Minibinder edits against an Aerococcus reductase

The binder covered a surface of this Aerococcus reductase (possibly a single domain of the enzyme) where an exposed strand edge runs through a short loop into a helical stretch. Backbone groups along the edge offered hydrogen bonds, and the helical part offered hydrophobic patches bordered by charges.

Target sequence: MGLLSYLDAYKSMDDLMAEMKRIKTGKRQLYLWRDEETDNIVGIIGFDQDEEKELVLVRYSSVNPSFDQNEITYAMLTALTQEFPMYTISGSLAMSDILKGWALHEQRTMPHIIHHDEEGL

Starting binder: MSLEKLNKLVSVLKKIFKEELTEIAKKNNKKGAKFYIEKVEIEEIDKGDKPFYMIVFEFKIIDKNDKSKELEFVTVVR

Here is the predicted structure of the unmutated complex.
């Protein structure tokens, strides 16, 4: 769980212990990313799974500083979509910038499509 | 994704984000702040088989002294 302590939200021992309890009781799901070449755990991704709403809500990710942060983080997010193909994948406030980067990285979409909102919002 | 399912998801995310902002406010000694969602914008950035939707939330925060601040948060849905 050393990777969890790199996150600002879990720098305090009280916050860290509370999160470890959520993981232990199954309230939070935690997936580990193993580096193929070294066989070490180099990343974690924490999420909530809401079966009723078919929603996976990513709460955080943490990657060993010696590894490519974006490469592994985006790989973990893509793996979640493959693990939960019937679910919608989204994220909490902490994941906002990361998820935006993931979407742009995956799609190579130019921001030339200007505001094409559909009626009914 | 259908528009109906997307609207339901936006409603769920609104609740989640308000709860997260409330917890952040407590930790920063701004207990009692109120959060209002002023606008939600949805942009489809990929029209393929499994598109990405970028959802922009504009929040208005009113503290105990009636001072207001606007925040913008973006999330992605796939």
């Amino acid at each position: 769980m050393g990777l969890l302590s790199y996150l600002d939200a879990y720098k305090s021992m009280d916050d860290l212990m509370a999160e470890m309890k959520r993981i232990k009781t199954g309230k939070r799901q935690l997936y580990l990313w193993r580096d193929e070449e070294t066989d070490n755990i180099v990343g974690i991704i924490g999420f909530d799974q809401d079966e009723e709403k078919e929603l996976v809500l990513v709460r955080y990710s943490s990657v060993n500083p010696s590894f490519d942060q974006n490469e592994i983080t985006y790989a973990m997010l893509t793996a979640l979509t493959q693990e939960f193909p019937m679910y919608t994948i989204s994220g909490s406030l902490a994941m906002s910038d990361i998820l935006k980067g993931w979407a742009l990285h995956e799609q190579r979409t130019m921001p030339h499509i200007i505001h094409h909102d559909e009626e009914g919002l | 994704m259908s528009l109906e399912k997307l609207n339901k998801l936006v409603s769920v995310l609104k609740k989640i984000f308000k709860e997260e902002l409330t917890e952040i406010a407590k930790k920063n000694n701004k207990k009692g702040a109120k959060f209002y969602i002023e606008k939600v914008e949805i942009e489809e950035i990929d029209k393929g088989d499994k598109p990405f939707y970028m959802i922009v939330f504009e929040f208005k925060i009113i503290d105990k002294n009636d001072k207001s601040k606007e925040l913008e948060f973006v999330t992605v849905v796939r």

Initially, the binder's first helix lay across target Leu55, Leu57 and Leu93, while its third strand followed target Thr88 to Gly91. Its other strands reached the target around Ala103. All structures and binding changes here were computed, not measured in the lab.

1. The I45L/M54L/S68T variant's predicted affinity increased over the start, making it the running best. Binder residue 45 moved from target Ala103 to Gln107, Leu54 only grazed target Lys100 where methionine had packed, and residue 68 stayed off the interface. The pose shifted, bringing binder Leu13, Lys47 and Leu71 against target Leu55, Met110 and Leu93, respectively. No edit could be credited individually.

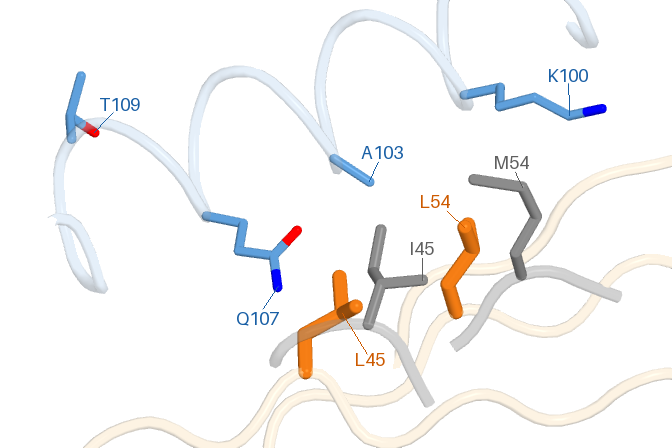
I45L and M54L near target Lys100, Ala103 and Gln107, with old side chains gray, new ones orange and target residues blue. Here and below, any dashes link polar atoms that lie close in one sampled model; some don't hold up in repeat predictions, and the text doesn't count them.

2. The bottom line on L13I/F17I/I24E was much poorer predicted binding. Ile13 gave up leucine's packing against target Leu55, and residues 17 and 24 lost their light contacts. Binder Val74 also lost its backbone hydrogen bond with target Gly91, so a less hydrophobic helix face may have unsettled the strand pairing.

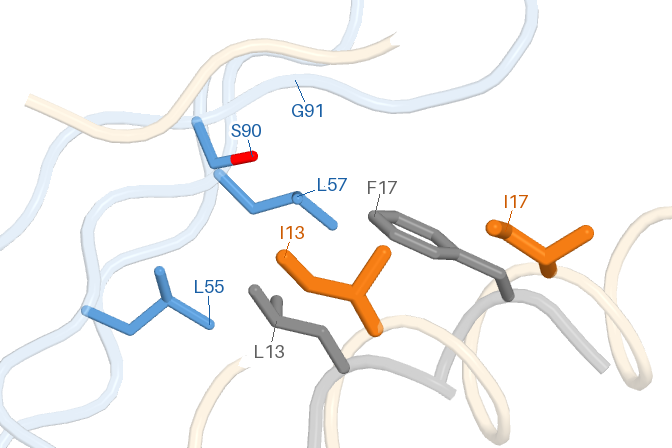
L13I and F17I with target Leu55, Leu57, Ser90 and Gly91.

3. The E20F/L45F/R78K variant looked like a far worse binder in the model. It could not be placed reliably, leaving its contacts unknown. Binder Glu20 had hydrogen-bonded to the backbone of target Leu93, which a phenylalanine side chain cannot do, though added bulk at 45 could also have mattered.

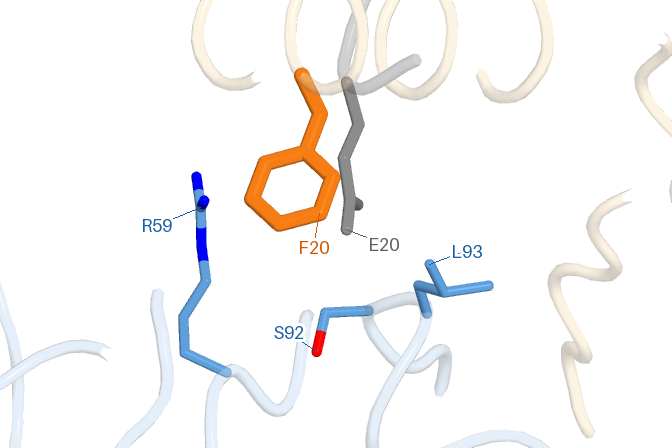
E20F with target Arg59, Ser92 and Leu93.

4. With I24Y/L45T/V76W, predicted binding suffered badly, and no trustworthy pose emerged. Binder Val76 had paired its backbone with target Ile89 and nestled against Trp102. Tryptophan may have been too large there, but the other edits clouded that inference.

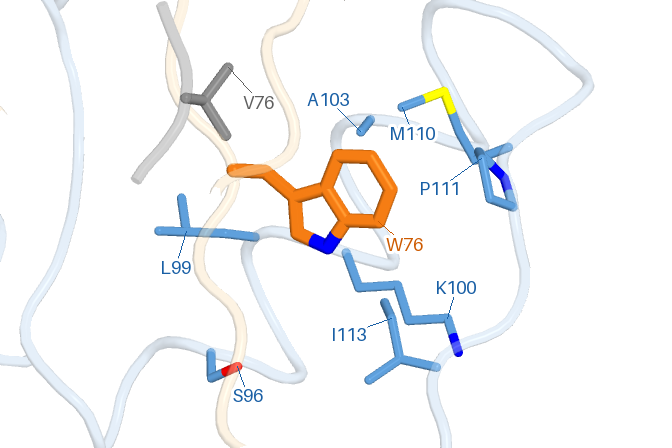
V76W with target Leu99, Lys100 and Ala103.

5. In the model, K5F/F73M/V74E left the binder worse at binding. Phe5 reached target Thr88, while Met73 kept target Leu93 but lost Ser92. Glu74 formed a salt bridge with target Lys100, but valine's packing against target Leu99 and backbone bond with Gly91 disappeared as the pose shifted. The charge pair was probably a poor exchange for that hydrophobic fit.

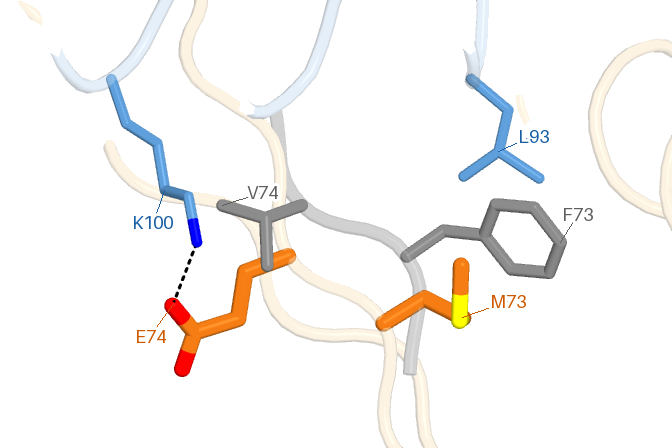
V74E and F73M with target Leu93 and Lys100, the old binder laid onto the new pose.

6. Where L13Y/L45Y/E72N was made, computed affinity fell steeply. Tyr13 added a hydrogen bond to target Ser90, and Tyr45 extended to target Pro111. Asn72, however, lost glutamate's salt bridge with target Lys100 and backbone bond to Ser96. The pose moved, perhaps to accommodate the larger rings.

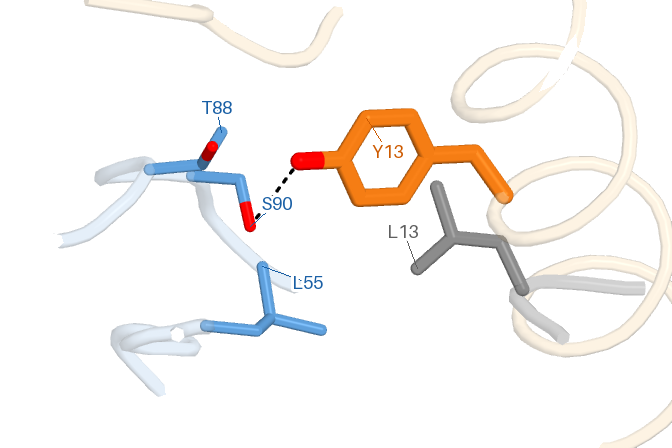
L13Y with target Leu55, Thr88 and Ser90.

7. The I16V variant's predicted affinity was essentially maintained, and the running best stood. Isoleucine had only brushed target Leu55 and Leu57, and the smaller valine met target Lys53 in a shifted pose. Binder Glu20 traded its backbone bond with target Leu93 for a salt bridge to Arg59, suggesting some latitude in how the helix could sit.

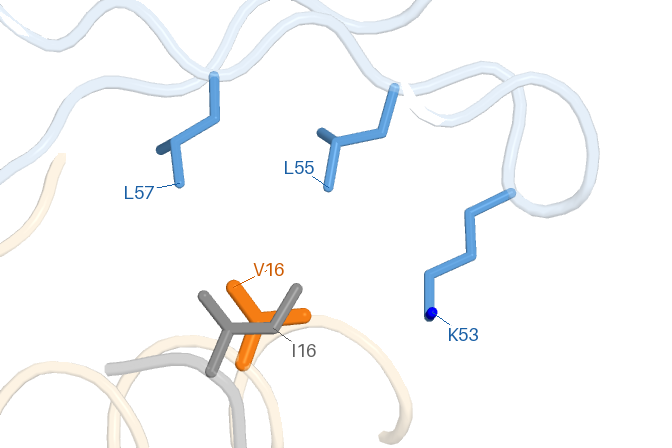
I16V with target Lys53, Leu55 and Leu57.

8. For F17L/F73Y/T75S, the upshot was poorer predicted binding. Leu17 settled against target Leu93, the Tyr73 side chain hydrogen-bonded to the backbone of target Gly91, and Ser75 kept threonine's bond to target Ser90. The accompanying shift pulled binder Leu13 off target Leu55 and Leu71 off target Leu93, possibly outweighing the new polar contacts.

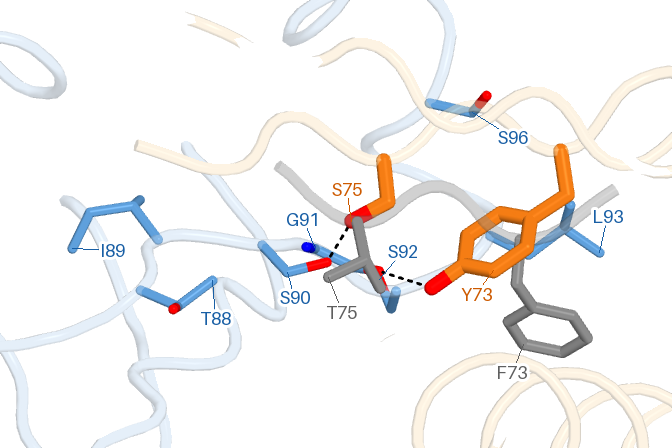
F73Y and T75S with target Ser90, Gly91 and Leu93.

9. The K5H variant looked like a worse binder than the running best in the prediction. Neither lysine nor histidine held a lasting contact with the target. The pose shifted and binder Lys47 left target Met110, but the contacts offered no clear explanation.

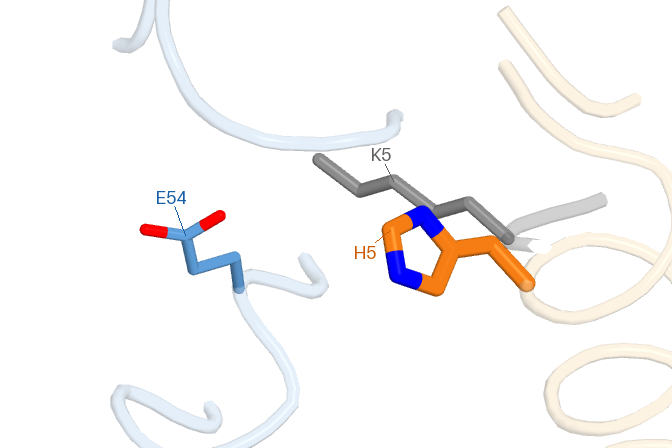
K5H with target Glu54.

10. With L45A/K47L/R78A, modelled binding suffered. Ala45 scarcely reached target Gln107, and Leu47 met target Glu106 in place of lysine's Gln107, Met110 and Pro111. Ala78 gained backbone pairing with target Ile89 and contact with Trp102, but in the altered pose binder Glu72 lost its bond to target Ser96. Shortening the first strand's side chains may have weakened its hold.

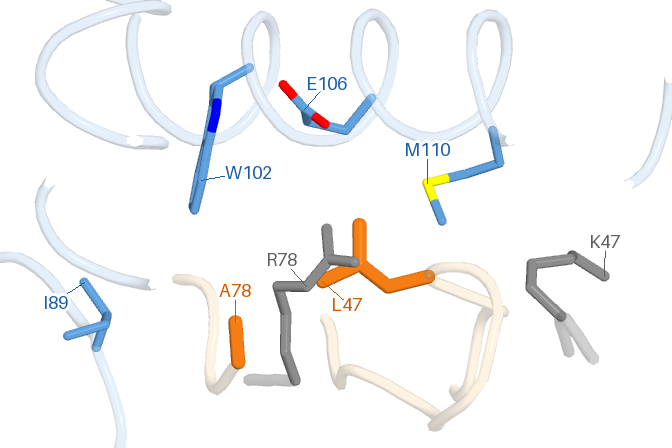
K47L and R78A with target Ile89, Trp102, Glu106 and Met110, the old binder laid onto the new pose.

11. In the model, V12E left the binder no better or worse, and it was not kept. Glutamate lay against target Lys53 as valine had, without forming the salt bridge their opposite charges might suggest.

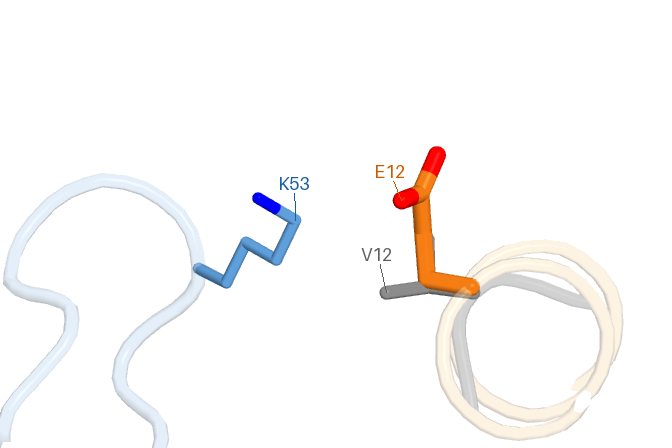
V12E with target Lys53.

12. Where G48D was made, predicted affinity climbed, giving a new running best. The loop glycine had made no lasting contact, whereas aspartate rested against target Pro111. Binder Leu54 gained packing against target Ala103 as Lys47 left target Met110. Replacing the flexible glycine may have steadied the loop and its neighboring strands.

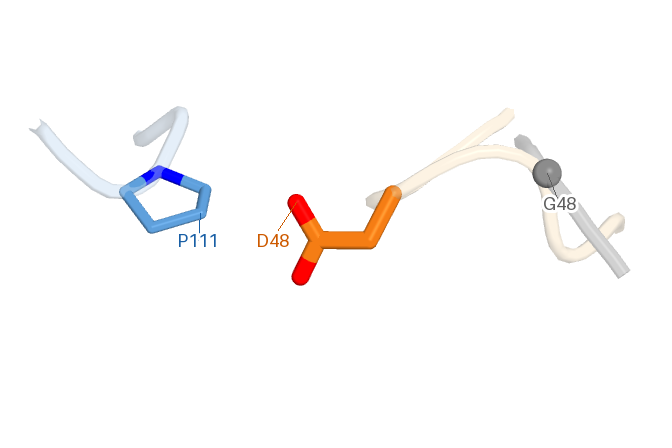
G48D with target Pro111, the old binder laid onto the new pose.

13. The V12I variant's computed affinity was about unchanged, so valine stayed. Isoleucine made the same contact with target Lys53. Together with V12E, this suggested a position tolerant of modest changes in size or charge.

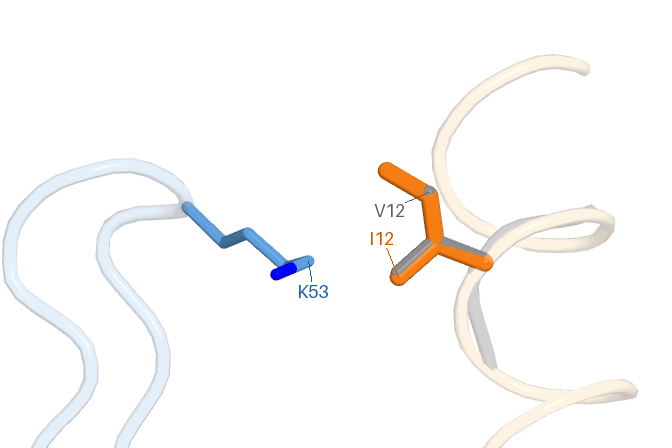
V12I with target Lys53.

14. The bottom line on L13N/D46K/E72F was improved predicted binding, and it became the running best. Asn13 exchanged packing against target Leu55 for a hydrogen bond to Ser90, and Lys46 retained the backbone bond to target Gln107. Phe72 kept its backbone bond to target Ser96 but replaced the Lys100 salt bridge with packing across Ser96, Asp97 and Lys100. Tyr13 had also bonded to target Ser90, so that bond alone was an unlikely explanation.

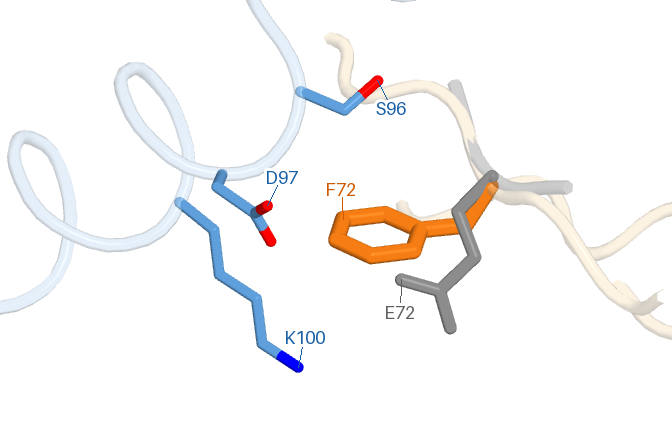
E72F with target Ser96, Asp97 and Lys100.

15. The E44P/L45V/V74A variant was predicted to be a far worse binder, with no dependable placement. Binder Leu45 had covered target Ala103, Leu104 and Gln107, and Val74 had covered target Ser96 and Leu99. Smaller side chains could have underfilled both sites, while proline at the noncontacting position 44 could have distorted the strand.

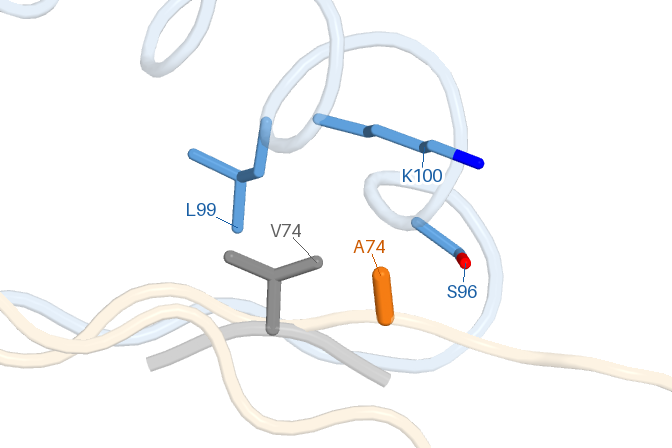
V74A with target Ser96, Leu99 and Lys100.

16. With L9I/D49G/F72P, predicted binding was largely unaffected, and the edits were not carried forward. Residue 9 still grazed target Thr88, and residue 49 stayed clear. Pro72 lost the ring's packing but kept the backbone bond to target Ser96, suggesting that this bond mattered more than aromatic character.

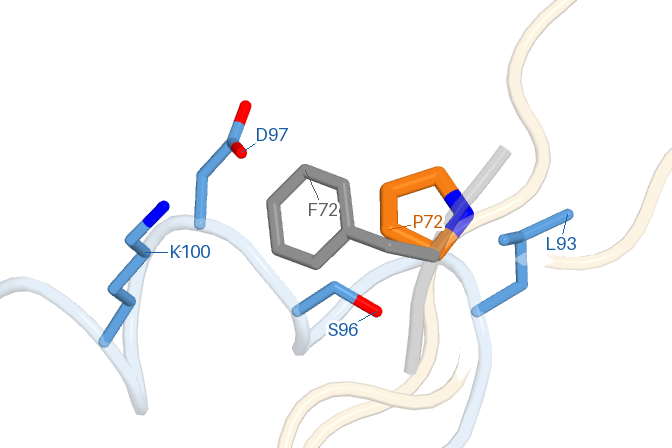
F72P with target Ser96, Asp97 and Lys100.

17. In the model, K5I/E20A/F73Y left the binder much worse at binding. Residue 5 remained out of contact, and Tyr73 added target Gly91 to phenylalanine's contacts. Ala20 lost glutamate's hold on target Ser92 and Leu93, and binder Asn13 and Phe17 both left target Ser90. The helix had plausibly lost a polar anchor, though no edit was isolated.

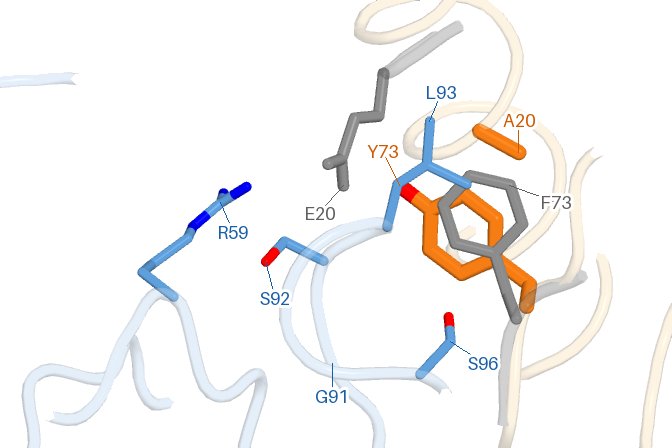
F73Y and E20A with target Arg59, Gly91, Ser92 and Leu93.

The best design came from trial 14 and carried L13N/I45L/D46K/G48D/M54L/S68T/E72F. It was predicted to bind far better than the start, with a confidently modelled interface.

Final binder: MSLEKLNKLVSVNKKIFKEELTEIAKKNNKKGAKFYIEKVEIEELKKDDKPFYLIVFEFKIIDKNDKTKELFFVTVVR

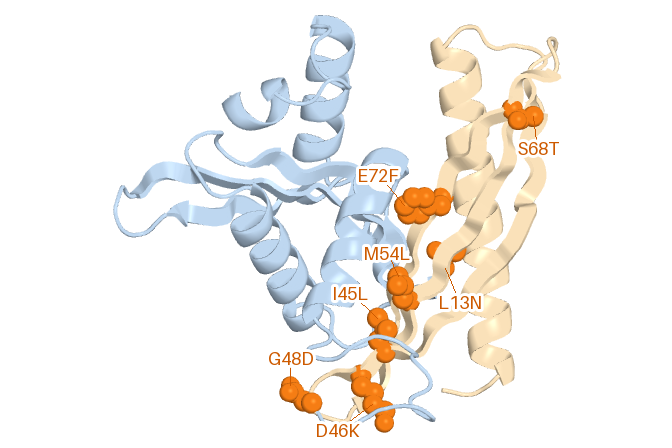
The whole final complex, with the target pale blue, the binder pale orange and side chains that differ from the start as orange spheres.

The predictions favored a binder whose third strand paired with the target's edge, through backbone bonds from Val74 to target Gly91 and Val76 to target Ile89. These valines suited target Leu99 and Trp102, while binder Thr75 bonded to target Ser90 and Phe73 covered target Leu93. At 72, the backbone bond to target Ser96 seemed more important than the side chain.

On either side, the predictions favored Leu45 and Leu54 around target Ala103, aspartate over glycine at 48, and a helix offering polar Asn13 to target Ser90 and Glu20 to the backbone of target Leu93. Binder positions 12 and 16 tolerated the substitutions tried. The changes to avoid were histidine at 5 and, less certainly because they came in combinations, nonpolar residues at 20, tyrosine or methionine at 73, a charged or tiny residue at 74, bulk at 76, and aromatic or smaller replacements for Leu45.